The starting design, a 77-residue minibinder, sat against an Immunity protein 63 domain-containing protein from Cellulomonadaceae, touching it through its second and third helices, the loop between them and its N-terminal tail. All structures and changes in binding described here were computed, not measured.

Target: MTRHDPTPVDARLASKVVRRVGRRLTGRERDGVRVAMVFHYGAVTLDPKHLVVWLLLDGRPSDELPEWLAVTPTLLPSLRPESVDYEWLLALRTEICDAFRDAGWPDPDGVDVLVDSAERVKAHGGWNYFR

Starting binder: RRRKLKLTRKQRRAVRREQRRARRRFERLARKHGLLRSSPAFRDALERLLDEIAEQGGQPLGDRPIEIIVRKAVLDQ

The two are predicted to dock like this:
């Protein structure tokens, strides 16, 4: 950050960015698969590199949706799920990374974006699913 | 570039206890899933796990989130 009034890189900034980009992404749909929720997780207070942005999907049964899938451009095609348009997931990741870039987050292209089913999360205890 | 948390002495003890327990579980799951101890991905994943416990004040994690951290690290390996 090279400006005179730098914004601190912390959990508050992460929440602000995720809330803003999440409003844009929630409800977005492709082939019957919808973005149901966007939130962040990880020990960003200790190190910004621990940021994880979660995309929870619905619109299809949970067994047709990814489970804790890391969305990366370098994921081998053989490991990509067939049940969801992976290029669409990559596009959503790009919007998230760009939002963090615009906010001054360090290494915004390295932001971890993980995908799961909203119904699977609910079935396994909601927040406890991530614990 | 890691930061410091403002923890009490009691909280630091709780954090260290839970970190030791989680480390043992992480190491078992790393062996199960082929995450090599010599890999930078191993160190990065373990750091992420230990920092998560510290940031939450020593609250335990279940095996599911630890296993997922390990599986993701295998992909980065």
């Amino acid at each position: 950050m090279t400006r005179h009034d730098p914004t601190p890189v912390d959990a508050r900034l992460a929440s602000k960015v995720v809330r803003r980009v999440g409003r844009r992404l929630t409800g977005r749909e492709r082939d019957g698969v919808r973005v149901a929720m966007v939130f962040h997780y990880g020990a960003v207070t200790l190190d910004p590199k621990h940021l994880v942005v979660w995309l929870l999907l619905d619109g299809r049964p949970s067994d047709e949706l990814p489970e804790w899938l890391a969305v990366t451009p370098t994921l081998l095609p053989s490991l990509r799920p067939e049940s969801v348009d992976y290029e669409w997931l990559l596009a959503l990741r790009t919007e998230i990374c760009d939002a963090f870039r615009d906010a001054g987050w360090p290494d915004p292209d390295g932001v971890d974006v993980l995908v799961d089913s909203a119904e699977r999360v609910k079935a396994h205890g909601g927040w406890n699913y991530f614990r | 570039r890691r930061r410091k948390l403002k923890l009490t002495r009691k909280q630091r003890r709780a954090v260290r206890r839970e970190q030791r327990r989680a480390r043992r579980r992480f190491e078992r799951l790393a062996r199960k899933h082929g995450l090599l101890r010599s890999s930078p991905a191993f160190r990065d994943a373990l750091e992420r796990l230990l920092d998560e416990i510290a940031e939450q004040g020593g609250q335990p994690l279940g095996d599911r989130p630890i296993e997922i951290i390990v599986r993701k690290a295998v992909l980065d390996q």

On helix 2, the binder's D51, E52 and E55 hydrogen-bonded to the target's Y41–H50 stretch, where the tail also rested against L46. The binder's R48 and K72 formed salt bridges with target D112. On helix 3, R64, P65 and I68 lay against the target's Y129–R131 segment and W68. This design was the first baseline.

The mutant Q59W/K72M was computed to be strongly unfavorable, and could not be placed reliably on the target. Binder Q59 had only grazed target R131, whereas K72 had paired with target D112. Methionine cannot form that salt bridge, although the bulky tryptophan may also have contributed.

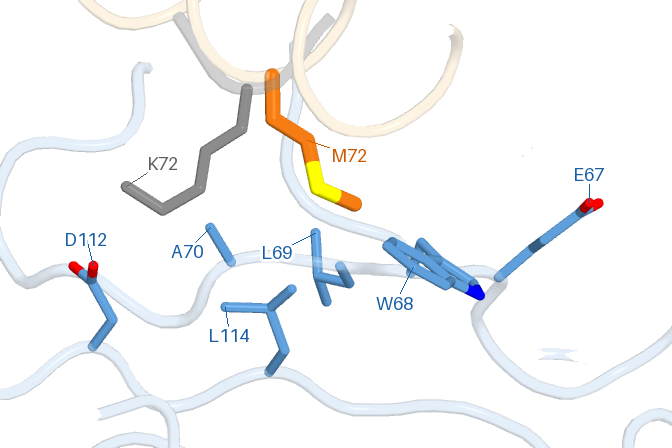
K72M overlaid on the baseline pose, with the old side chain gray, the new one orange, and target residues including D112 and L114 blue. Here and below, any dashes link polar atoms that lie close in one sampled model; the text goes by what most predictions agree on, which may be fewer bonds.

R3F/P65F/I68T was computed to be strongly favorable and became the baseline. F3 kept the backbone hydrogen bond to target L46 and leaned on target T7. F65 lay against the target's Y41 and R131, where proline had met F130 and R131. T68 stayed on target W68 and added a hydrogen bond to the backbone of target F130. The new aromatic packing may have outweighed hydrogen bonds lost elsewhere, but no edit could be credited alone.

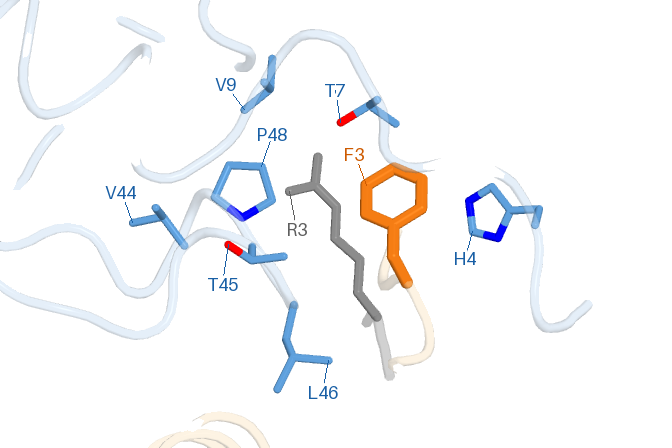
R3F beside target T7, V9 and L46.

For R2W/E47L, the computed effect was very unfavorable, with no dependable pose. Binder R2 had rested against target D47, and binder E47 had lain near that same acid. Any relief from removing the like charge was apparently outweighed, perhaps by the loss of the arginine.

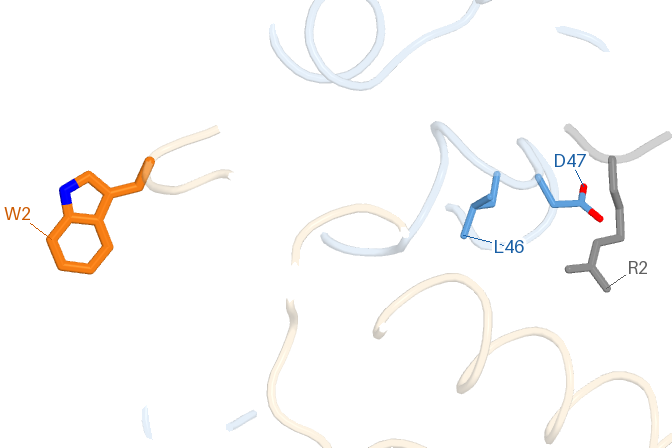
R2W overlaid on the baseline pose near target L46 and D47.

R2I/R48Y was computed to be highly unfavorable and left the binding mode uncertain. Besides removing binder R2 from beside target D47, it replaced an arginine that had engaged the target's H50 and D112. Tyrosine can pack and donate a hydrogen bond, but offers an aspartate no opposite charge.

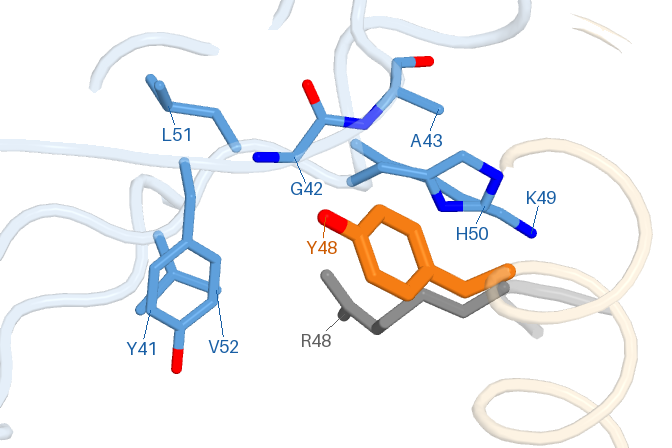
R48Y overlaid on the baseline pose near target K49, H50 and V52.

E52Y/K72R/L75Q came out strongly unfavorable in the computation, without a credible complex. Binder E52 had hydrogen-bonded to the backbone of target A43, a site that may suit a carboxylate better than a large ring. The other edits looked milder, since K72R kept the charge facing target D112 and binder L75 had made only glancing contact.

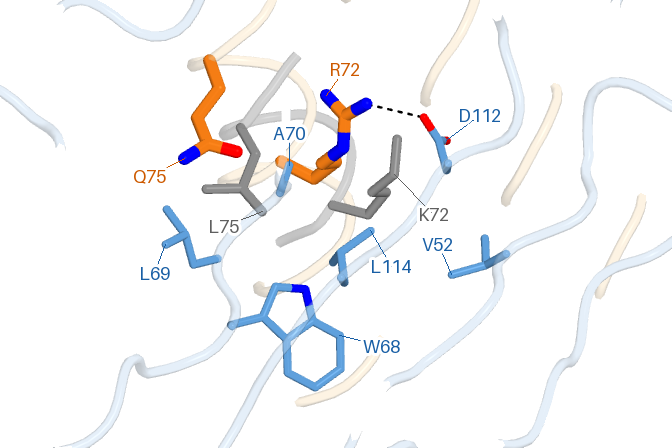
K72R and L75Q with target W68, A70, D112 and L114.

With L5N/D44K, the change was computed to be very unfavorable, and no clear placement emerged. Binder L5 had made a nonpolar contact with target L46, which asparagine would probably serve poorly. Binder D44 had no lasting partner, so the contacts said nothing about its charge reversal.

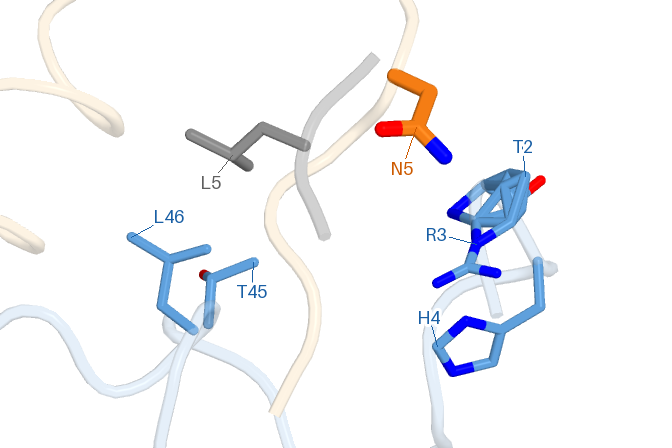
L5N overlaid on the baseline pose beside target T45 and L46.

The mutant E47D/R64Y/F65M was computed to be strongly unfavorable. Binder R64 had engaged the target's N128, Y129 and R131; Y64 instead met its W54, V121 and H124 and hydrogen-bonded to its D116, suggesting a shifted pose. M65 kept target Y41 but exchanged R131 for F130, and the binder's new D47 merely brushed target H50. The new contacts apparently did not repay the departure from target R131.

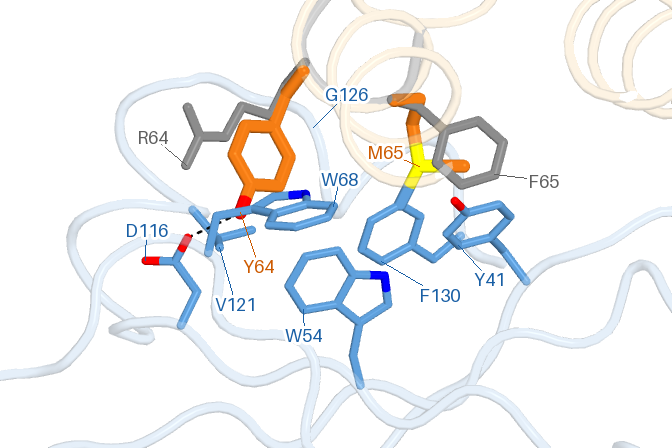
R64Y and F65M near target Y41, W54, D116 and F130, with the old binder overlaid on the new pose.

D44T/F65D/K72F had a highly unfavorable computed effect and gave no trustworthy pose. It put a carboxylate where the binder's ring had met target Y41 and R131, and removed the positive charge paired with target D112. Either could explain the result.

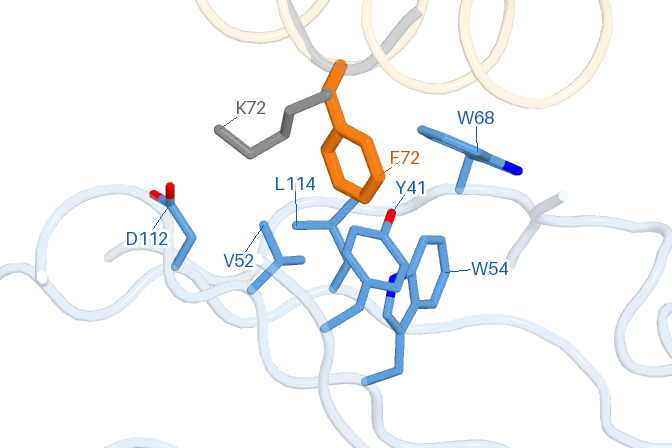
K72F overlaid on the baseline pose near target W54, D112 and L114.

R1Y/R64P/F65Y was computed to be very unfavorable, its position on the target unresolved. Binder R1 had been peripheral, but proline removed the long side chain lying along target Y129 and R131 and may have constrained the backbone. Y65 kept the ring while adding a hydroxyl that needed room.

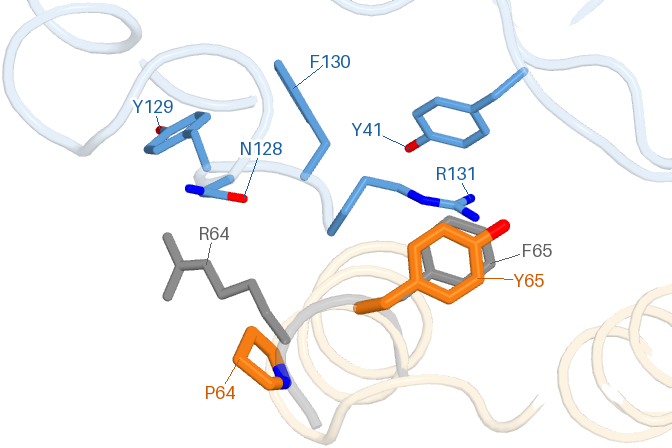
F65Y and R64P overlaid on the baseline pose near target Y41, Y129 and R131.

The computed outcome of R1H/F3L/D51M was strongly unfavorable, and no reliable complex formed in the model. Binder D51 had nestled against target L46 and hydrogen-bonded to target H50, a bond methionine would replace poorly. The tail also lost the ring that had touched target T7.

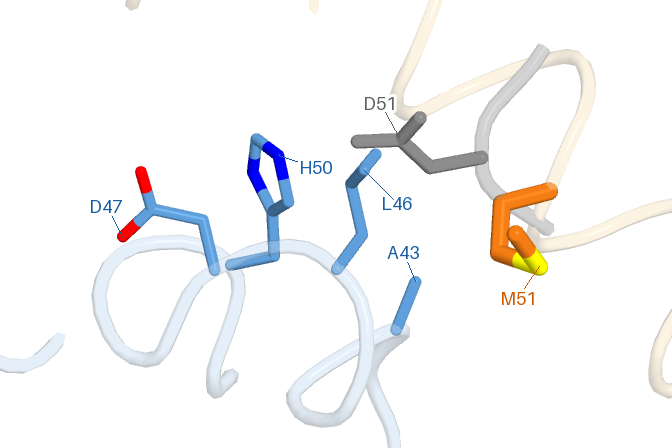
D51M with target A43, L46, D47 and H50.

L5M/E47F/D51Q was computed to be highly unfavorable, with no convincing fit. Methionine stayed nonpolar near target L46, phenylalanine removed a like charge near target D47, and glutamine could in principle still hydrogen-bond to target H50. The contacts gave no clear cause, though aspartate's charge or short reach may matter at binder position 51.

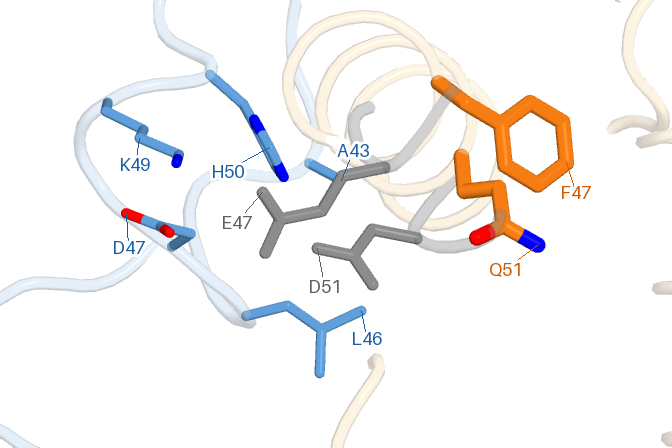
D51Q and E47F overlaid on the baseline pose near target D47, K49 and H50.

For E47R/R64S, the result was computed to be very unfavorable and the pose remained uncertain. Arginine might have complemented target D47, but would also have approached target K49. Serine was probably too short to replace binder R64 along target Y129 and R131.

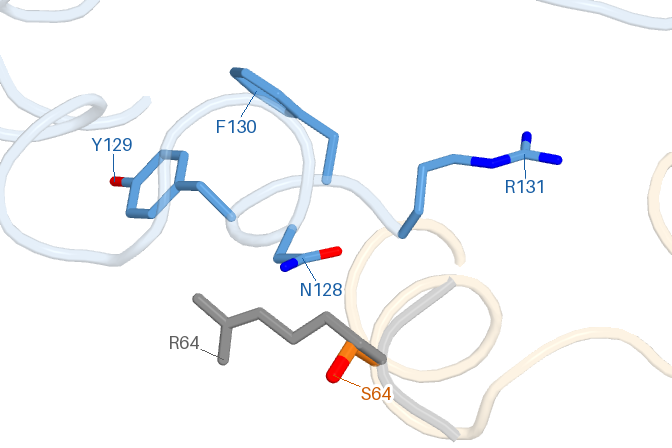
R64S overlaid on the baseline pose beside target N128, Y129, F130 and R131.

E55N/F65D/L75H was computed to be strongly unfavorable and yielded no well-defined arrangement. Binder E55 had reached across target A43 to hydrogen-bond with T45, which the shorter asparagine might not manage. Aspartate again replaced the ring facing target Y41, so the causes could not be separated.

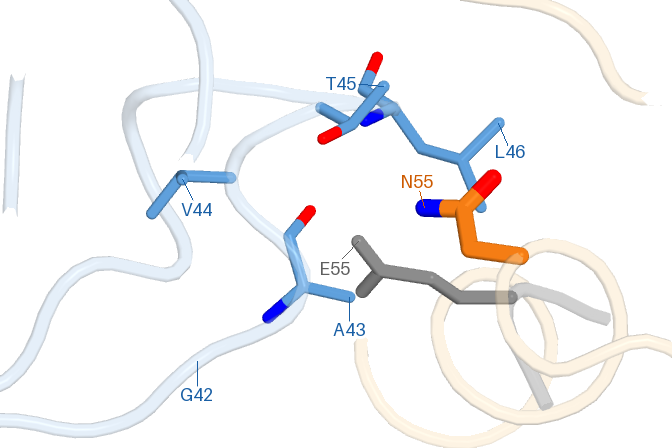
E55N overlaid on the baseline pose beside target A43, T45 and L46.

F3R/Q59R/K72R was computed to be favorable and was carried forward as the baseline. R72 preserved the salt bridge to target D112 and the contact with L114, while binder R48 lost its own bridge. The restored R3 only skimmed the target, and R59 found no steady partner. The gain may have been indirect: binder E55 regained a hydrogen bond to the backbone of target L46, and binder T68 settled against target F130.

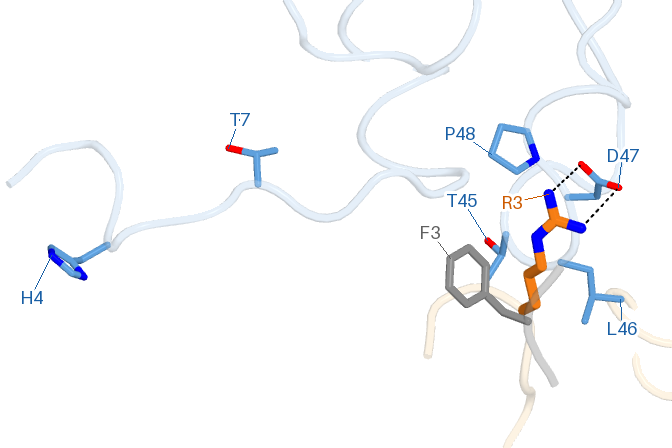
F3R near target T7, T45, L46 and P48.

The computed effect of R2F/T68I was favorable, making this mutant the baseline. F2 packed against target L46, which arginine had scarcely reached. T68 had touched the target's Y41, W68 and F130; isoleucine sat among its W54, W68 and F130, an aromatic patch plausibly suited to a nonpolar side chain. Binder R48 also recovered its salt bridge to target D112. Neither edit was tested alone.

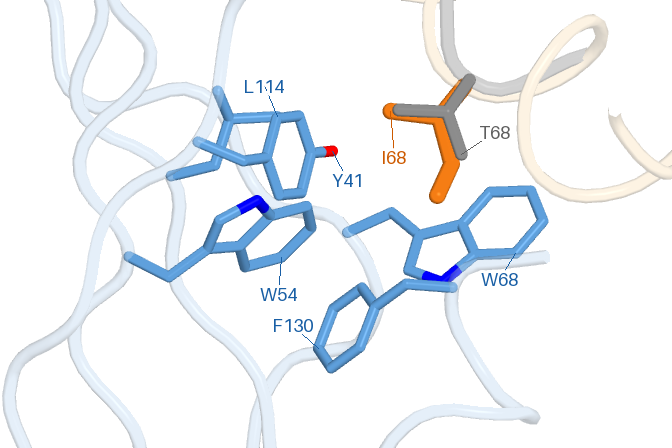
T68I among target Y41, W54, W68 and F130, with the old binder overlaid on the new pose.

E55A/F65H/L75A was computed to be strongly unfavorable. A55 still touched target A43 but lost the glutamate's hydrogen bonds to target T45 and L46. H65 kept target Y41 and bonded to the backbone of F130, yet no longer lay against R131. A75 gave up contact with the target's own L75. All of these losses may have contributed.

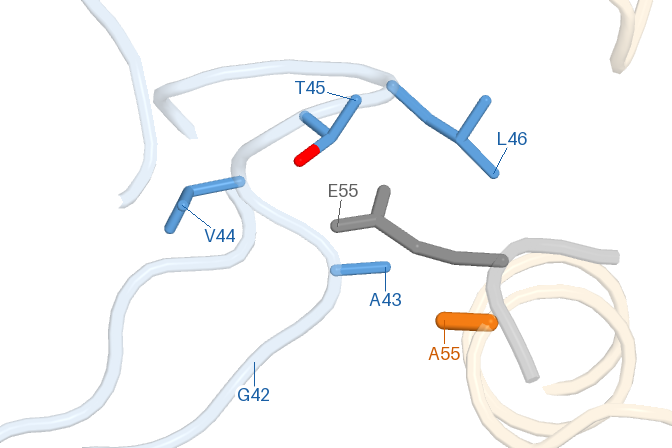
E55A beside target A43, T45 and L46.

The best design overall was therefore the baseline left by R2F/T68I. It differed from the start by R2F/Q59R/P65F/K72R and was computed to be far more favorable, with a confidently modelled interface.

Final binder: RFRKLKLTRKQRRAVRREQRRARRRFERLARKHGLLRSSPAFRDALERLLDEIAEQGGRPLGDRFIEIIVRRAVLDQ

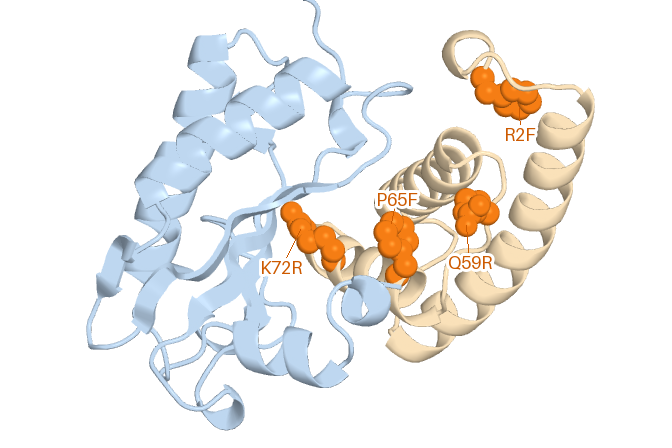
The final complex, with the target pale blue, the binder pale orange, and side chains that differ from the start as orange spheres.

The predictions favored a binder that matched three parts of this target. The target's A43–H50 stretch took hydrogen bonds from the binder's acidic D51, E52 and E55, with nonpolar F2 and L5 covering target L46. The target's aromatic surface and C-terminal end accommodated phenylalanine at binder position 65, a branched side chain at 68 (isoleucine in the best design) and a long arginine at 64. Target D112 was met by positive charges at binder positions 48 and 72. The predictions disfavored mutants that removed those charges, replaced those acids, made position 5 polar, or exchanged R64 or F65. Because every mutant combined edits, each single-position preference remained an inference.